# Interface mutations in a minibinder against ribosomal protein S7

Target, 30S ribosomal protein S7: MNTVERLLNKLMRSEKWTGKKYSAYRVLREAFEIVAERTKQNPVQVLINAIENAAPREEVTRLKYGGIAVPKAVDVSPSRRVDVALRNIAIGATNASFKSKKPIANCLADEIMNAAKNDAASFAVNKKEEIERIAASAR

Starting design, a 77-residue helical minibinder: DEEKKQAKENLKITIEFLELYLESVEDEELYKAVDRFRKMMENSLKEFEKQGKMDEEVIQERFKQFSEMLDEIERKR

Co-folded model of the target and the binder:
Amino acid sequence: MNTVERLLNKLMRSEKWTGKKYSAYRVLREAFEIVAERTKQNPVQVLINAIENAAPREEVTRLKYGGIAVPKAVDVSPSRRVDVALRNIAIGATNASFKSKKPIANCLADEIMNAAKNDAASFAVNKKEEIERIAASAR
Amino acid sequence: DEEKKQAKENLKITIEFLELYLESVEDEELYKAVDRFRKMMENSLKEFEKQGKMDEEVIQERFKQFSEMLDEIERKR
Repeated sequence: MNTVERLLNKLMRSEKWTGKKYSAYRVLREAFEIVAERTKQNPVQVLINAIENAAPREEVTRLKYGGIAVPKAVDVSPSRRVDVALRNIAIGATNASFKSKKPIANCLADEIMNAAKNDAASFAVNKKEEIERIAASAR
Repeated sequence: DEEKKQAKENLKITIEFLELYLESVEDEELYKAVDRFRKMMENSLKEFEKQGKMDEEVIQERFKQFSEMLDEIERKR
């Protein structure tokens, strides 16, 4: 079993047992297959690169001092970095699928590959740069 | 036609992604925002199934509203 199949199995195990969401898991697998075919690389490594480029390192948070919220730039925890990157990759892919009327698996593959290249065509990369730009201004 | 079939499929999968995301969301305000968007997408699917038409501009506006809501939540946190 190759690395891509191992990742897909792990991502899909608990959802198979609920008896729903099979279409979403098929789409995720399809996107990985497209990435592998187009890049000739391990799609798990491509996704890791996409996450690294789409993960904000700093963000603005509101710190409360006696009930007053003050904006401050803070480091983003490693766990939150992955969560934000994955969220924005998914948002970018789904939005693109409605604009283009292309299969969502193709849009997801495109978003992953563009983010892995740190390309401005990626919604997730643009969102990461916005988050970090706002944080830089709050320093 | 094929574009309408693809748009329906994309909408269905979007709803499934939102449901999966909701299982992991712990922040109550974020949960409410995502759940509201999921319900809007479900209503869009119901309208498509009844009328055979999907208004792309309405769906894009709903994505814009969702993105703005997420930005608002982040600014408050």

All structures and binding outcomes described here were predicted by computation, and none was measured.

The starting design met the target through binder helices 1 and 3. Binder L11, I59 and F63 gathered around target F98, while binder I13 and F17 covered a nonpolar patch that included target V27 and I104. Binder N10 and E16 formed hydrogen bonds to the target backbone. Near the binder's C-terminus, D71 and E74 faced a basic surface formed by target R80, R87 and K127.

At each step, a script introduced a pair of mutations into the running best, which was initially the starting design. Mutations always refer to the binder.

## The basic surface and the edge of the F98 patch

Step 1 combined E9Q in helix 1 with E74D in helix 3. Binder E9 had no lasting contact, whereas E74 formed salt bridges with target R80 and R87 and lay near the acidic target E59. When the pair was introduced, predicted binding improved, and both mutations were kept. Binder D74 retained the bridges and settled against target R80, while Q9 stayed free. Binder L70 also reached target R87, and the backbone of binder R75 hydrogen-bonded to target T61 and R62. The shorter acid may have drawn the helix end closer, although its effect was not isolated.

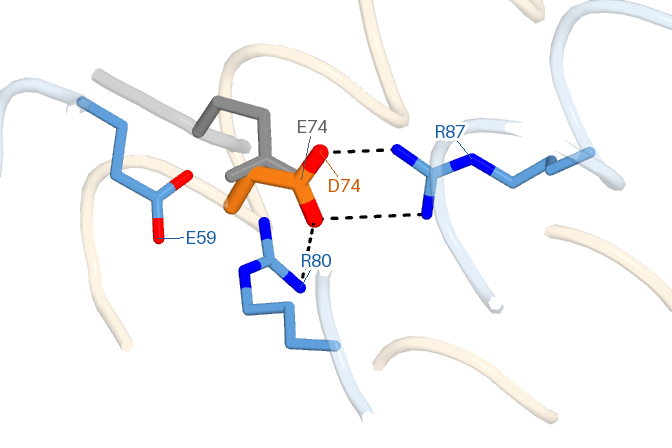
E74D beside target E59, R80 and R87, with the old side chain in gray, the new one in orange and target residues in blue. Each close-up shows one of several predicted models, with close polar atoms joined by dashes; the description keeps to bonds found in a majority of the models.

Step 2 made E56V and K76N, at opposite ends of helix 3. Binder E56 had formed a salt bridge with target K101, and K76 had no regular partner. The pair was judged a gain for predicted binding and was carried forward. Binder V56 now rested on target F98, N76 hydrogen-bonded to target R62, and binder R77 leaned on target R80. Extra nonpolar cover for the aromatic ring, the new hydrogen bond, or both probably outweighed the lost bridge.

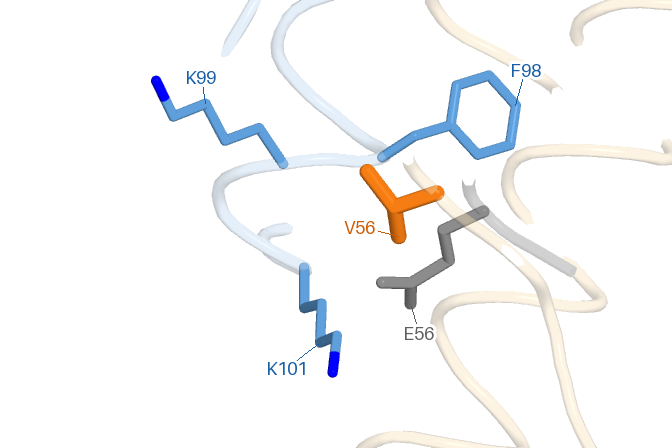
E56V with target F98, K99 and K101.

Step 3 paired E23D in helix 1 with R75V. Binder E23 had no persistent contact, while R75 bonded through its backbone to target T61 and R62, placing its charge near the latter. The computed outcome for engagement of the target was essentially no change, and the running best stood. Binder D23 grazed target K16, and V75 kept the backbone bonds while lying against target R62. Those bonds need no particular side chain, which may explain the tolerance.

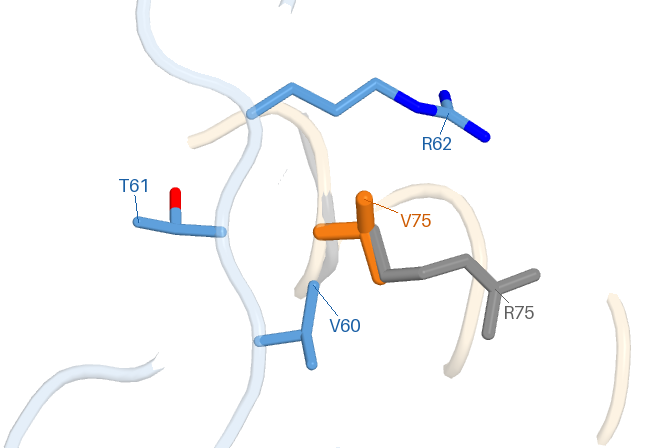
R75V alongside target V60, T61 and R62.

Step 4 introduced D71W and E72D in helix 3, where D71 had been salt-bridged to target K127 and E72 to target R62. With these mutations in place, predicted binding weakened sharply, and they were dropped. Binder W71 lay against target E59, K127 and I131, D72 only brushed target R62, and binder S67 lost a hydrogen bond to target K127. Added bulk apparently could not replace charge pairing on this surface.

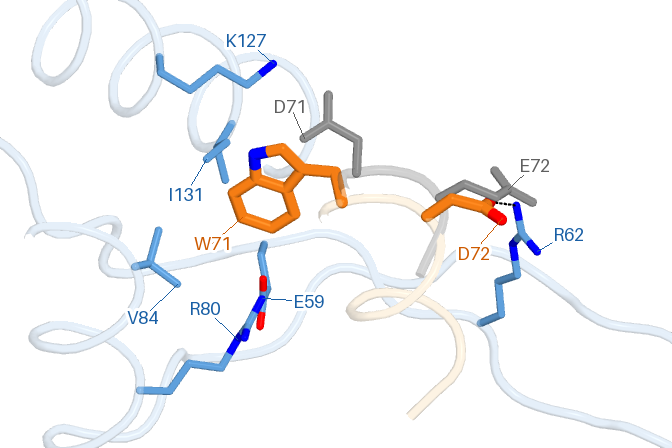
D71W and E72D among target E59, R62, R80, V84, K127 and I131.

Step 5 combined Q60K and R75F. Binder Q60, in helix 3, had lightly touched target N95 and K99, and R75 had held the target strand at T61 and R62. The modelled result amounted to a large loss for binding, and the pair was set aside. The variant could not be placed reliably on the target, so no contacts explained the loss. Repulsion between binder K60 and target K99 was one possibility.

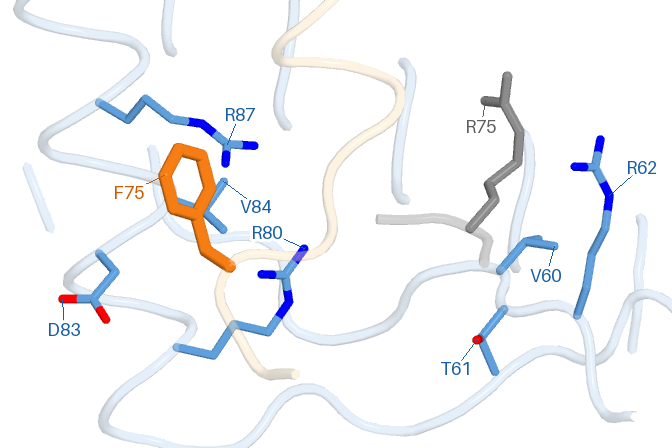
R75F, with the variant overlaid on the earlier design's pose, near target V60, T61, R62 and R80.

## Polar and aromatic contacts along helices 1 and 3

Step 6 made E16Y and E23S in helix 1. Binder E16 had hydrogen-bonded to the backbone of target S23 and A24, while E23 had no stable partner. The predicted effect on engagement was a steep decline, and neither mutation was kept. No dependable binding arrangement emerged. A carboxylate suits the exposed backbone amides at the start of a helix, so losing that match at target S23 and A24 was a plausible cause.

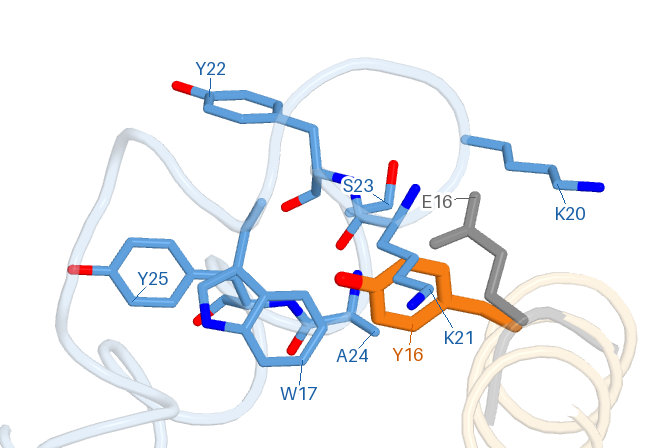
E16Y, superposed on the earlier design's pose, with target W17, K21, S23, A24 and Y25.

Step 7 introduced D74F and R75W, replacing the acid that bridged target R80 and R87 and its neighbor on the target strand. Once the pair entered the running best, computed binding fell heavily, and the variant was discarded. Its position on the target was uncertain. Removing a negative charge between the target arginines may have been costly, though crowding by the adjacent rings could also have contributed.

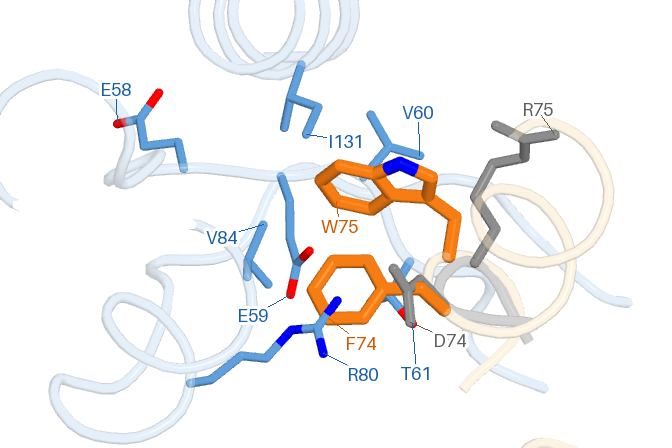
D74F and R75W, superposed on the earlier design's pose, near target E59, V60, T61 and R80.

Step 8 paired L30D in helix 2 with F63V in helix 3. Binder L30 had skimmed target R87, and F63 had sat against target T94, N95 and F98. This pair registered as a major loss for predicted binding and was not retained. The binder adopted a different pose, with V63 against target A69 and D30 out of contact. Valine was probably too small to fill the ring's place, and a charge at position 30 may also have disturbed the binder's own packing.

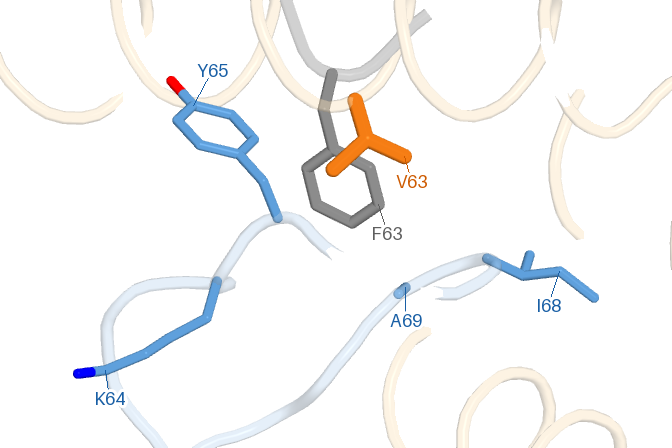
F63V, with the old binder overlaid on the new pose, beside target K64, Y65, I68 and A69.

Step 9 made Q9E and D74E, restoring the starting residues. Binder Q9 had by then been in faint contact with target S23, and D74 bridged target R80 and R87. The outcome for modelled engagement was a loss, so Q9 and D74 stayed. Binder E74 kept the bridges and E9 had no steady partner. Elsewhere, binder R77 no longer rested on target R80, and binder E16 reached target K21. The result agreed with step 1 and suggested that salt bridges alone did not determine the fit.

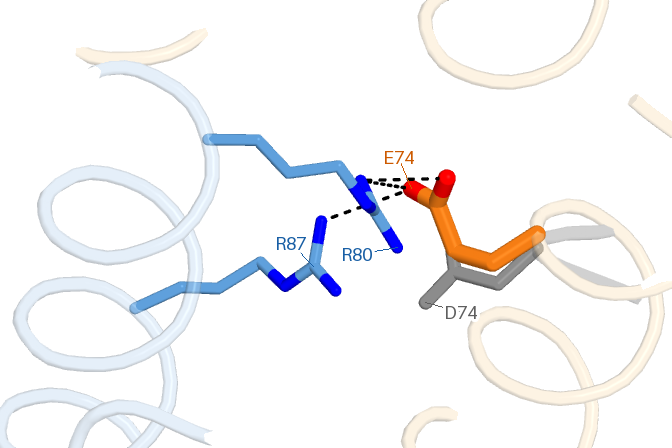
D74E with target R80 and R87.

Step 10 combined A7L in helix 1 with R75F. Binder A7 had only just reached target F98, and R75 was backbone-bonded to target T61 and R62, close to the latter's like charge. When these mutations were introduced, predicted binding improved, and the variant became the running best. Binder L7 contacted target F98 and K101. Binder F75 kept the backbone bonds and spread across target V60, T61, R62 and P71, while binder F17 gained contact with target L28.

The added nonpolar contact seemed to outweigh the loss of the links from binder S67 to target K127 and from binder E72 to target R62. Neither mutation could be credited alone. Because R75F was accommodated here, however, Q60K became the likelier source of the loss in step 5.

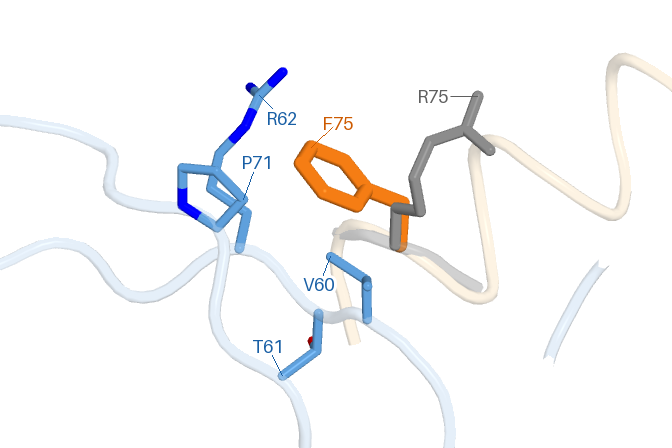
R75F against target V60, T61, R62 and P71.

## The target loop from K101 to P103

Step 11 made N10H and E16F. Binder N10 had hydrogen-bonded to the backbone of target S97, K102 and I104, and E16 to that of target S23 and A24. On the predictions, the pair was a severe loss for binding, and it was rejected. No trustworthy pose was obtained. Both mutations replaced a backbone-binding group with a ring, which probably could not reproduce the hydrogen-bond geometry.

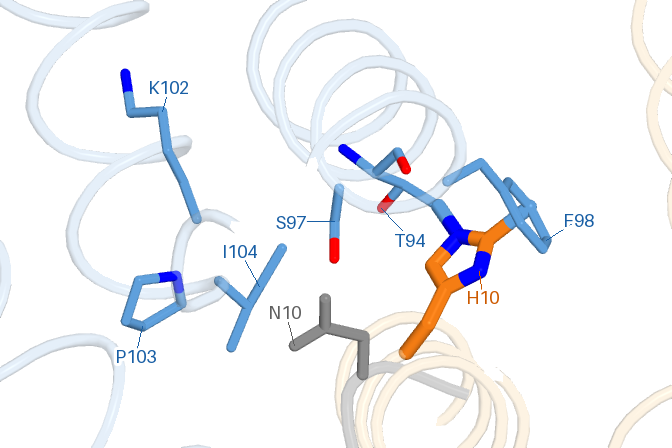
N10H amid target T94, S97, F98, K102, P103 and I104.

Step 12 introduced E3D and Q6F near the start of helix 1. Binder E3 had formed a salt bridge with target K101, and Q6 had lain along target K102 and P103. The computed consequence for engagement was a large loss, leaving the running best unchanged. The pose shifted, and neither new residue held a contact. The shorter acid may have fallen short of the lysine, or the ring may have fitted poorly against the loop.

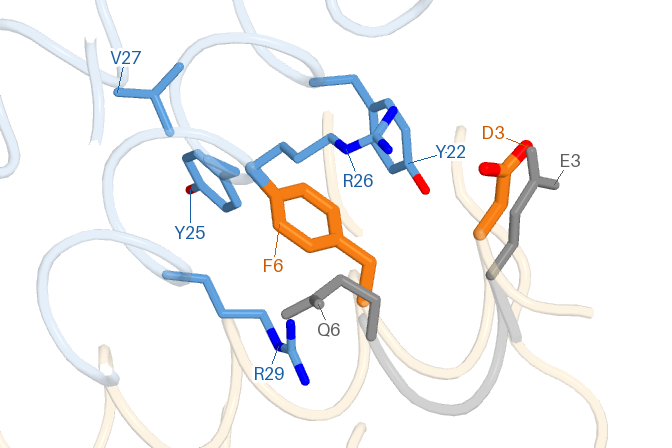
Q6F and E3D, with the old binder overlaid on the new pose, and target Y22, Y25, R26, V27 and R29.

Step 13 paired N10E with Y21L, also in helix 1. Binder N10 had bonded to the target backbone around this loop, whereas Y21 had made only glancing contact with target R87. With the pair added, predicted binding was much weaker, and the mutations were abandoned. The variant had no well-defined placement. Unlike asparagine, a charged glutamate side chain cannot donate hydrogen bonds, which offered a likely reason, although a contribution from Y21L was not excluded.

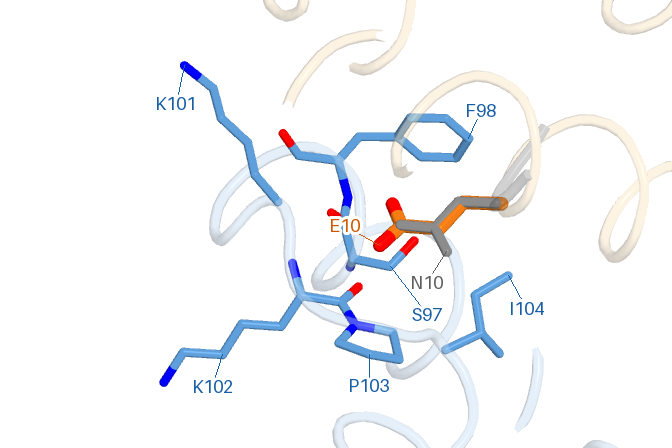
N10E, superposed on the earlier design's pose, with target S97, F98, K101, K102, P103 and I104.

## The F98 patch and the surface around R80

Step 14 made L7V and R77A. Binder L7 had touched target F98 and K101, and the terminal R77 had bridged to target E59 while resting on target R80. The pair counted as a heavy loss for modelled binding and was not kept. Binder V7 reached only target K101, and A77 had no stable contact. Binder M54 also left target F98, binder F17 left target L28, and binder E16 traded its bond to the target A24 backbone for another to target S23. Shortening side chains at both ends of the interface appeared to loosen it more widely.

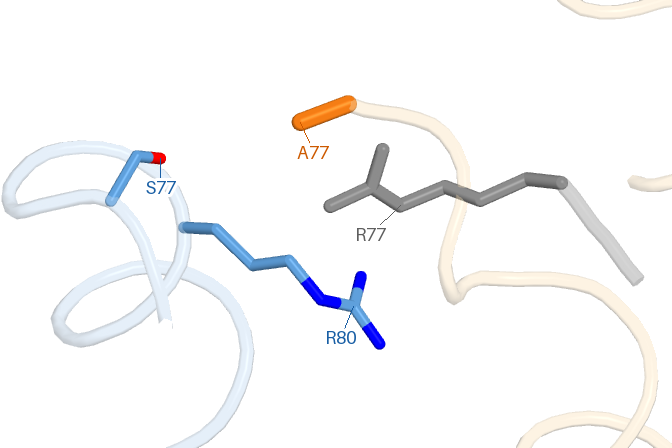
R77A, with the old binder overlaid on the new pose, near target S77 and R80.

Step 15 combined Q60I and F63Q. Binder Q60 had leaned on target K99, and F63 on target T94, N95 and F98. The predicted outcome for engagement was a loss, and the running best was retained. Binder I60 still met target K99. Binder Q63 hydrogen-bonded to target T94 and touched target I91 and N95, but not F98. Binder T14 gained contact with target T94, while binder F17, M54 and F66 parted from target V27, F98 and I91, respectively. Together with step 8, this suggested that position 63 benefits from a large nonpolar surface.

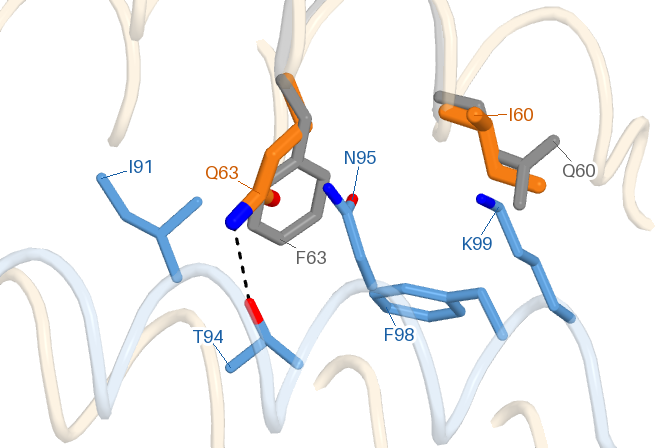
F63Q and Q60I with target I91, T94, N95, F98 and K99.

Step 16 introduced Y21V and D74T. Binder Y21 had grazed target R87, and D74 had paired with target R80 and R87. When both were placed in the running best, computed binding dropped steeply, and they were discarded. Binder T74 hydrogen-bonded to target R80 but formed no salt bridges, and V21 held no contact. Binder F17 lost target L28, and binder F75 lost target P71. A neutral hydroxyl was probably a poor substitute for a carboxylate between the arginines.

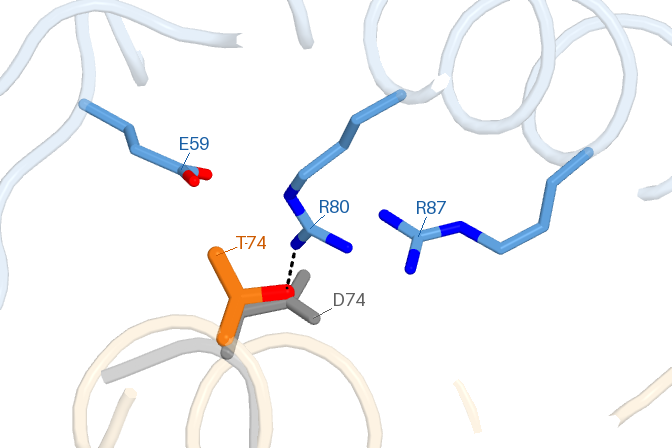
D74T beside target E59, R80 and R87.

Step 17 paired L11Y in helix 1 with Q60S. Binder L11 had rested against target F98, and Q60 against target K99. The pair read as a large loss for predicted binding and was not adopted. The complex was too uncertain for contacts to explain the result. Tyrosine may have overfilled the space beside target F98, or serine may have been too short to reach target K99.

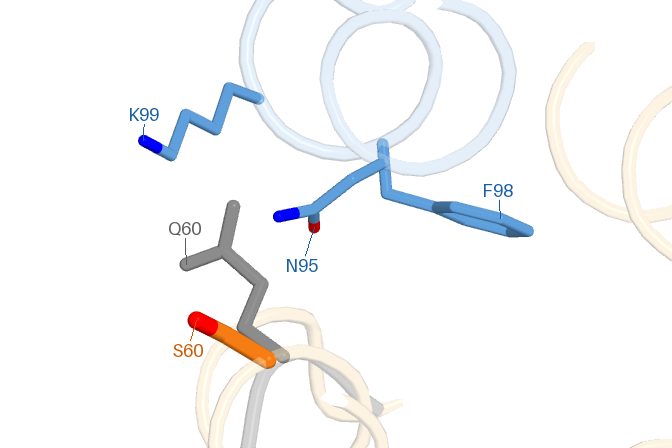
Q60S, superposed on the earlier design's pose, with target N95, F98 and K99.

## The whole interface

The best design overall came from step 10. It carried A7L, E9Q, E56V, E74D, R75F and K76N, and was predicted to bind far better than the starting design, with a confidently modelled interface.

Final design: DEEKKQLKQNLKITIEFLELYLESVEDEELYKAVDRFRKMMENSLKEFEKQGKMDVEVIQERFKQFSEMLDEIDFNR

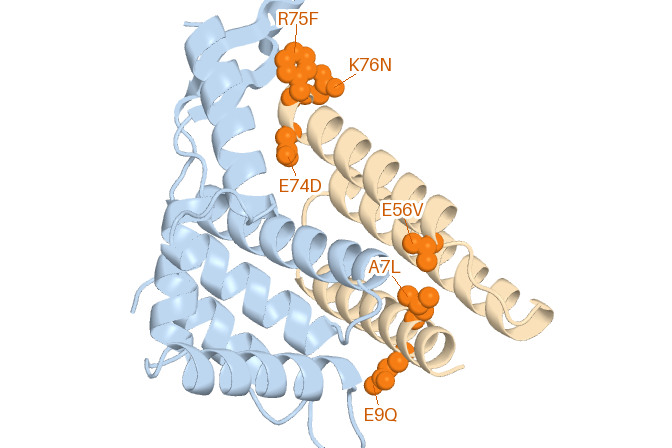
The final complex, with the target in pale blue, the binder in pale orange and side chains that differ from the start as orange spheres.

Because the mutations came in pairs, the preferences of single positions remained inferences. The predictions favored a nonpolar cluster around target F98, built from binder L7, L11, M54, V56, I59 and the aromatic F63, with binder I13 and F17 covering the patch around target V27. They also favored side chains matched to the exposed target backbone, namely asparagine at binder position 10 and glutamate at 16. Binder E3 and Q6 suited the target loop from K101 to P103.

On the basic surface, the predictions favored acids at binder positions 71 and 74, facing target K127, R80 and R87, with aspartate the apparent preference at 74. Position 75 bound the target strand through its backbone and accepted several side chains, of which phenylalanine made the broadest contact. Binder N76 and R77 added polar links to target R62 and E59.

The predictions disfavored pairs that removed those acids, replaced binder N10 or E16, exchanged L7 or F63 for smaller residues, or put an aromatic ring at position 6 or 11. They also argued against a positive charge at binder position 60, beside target K99.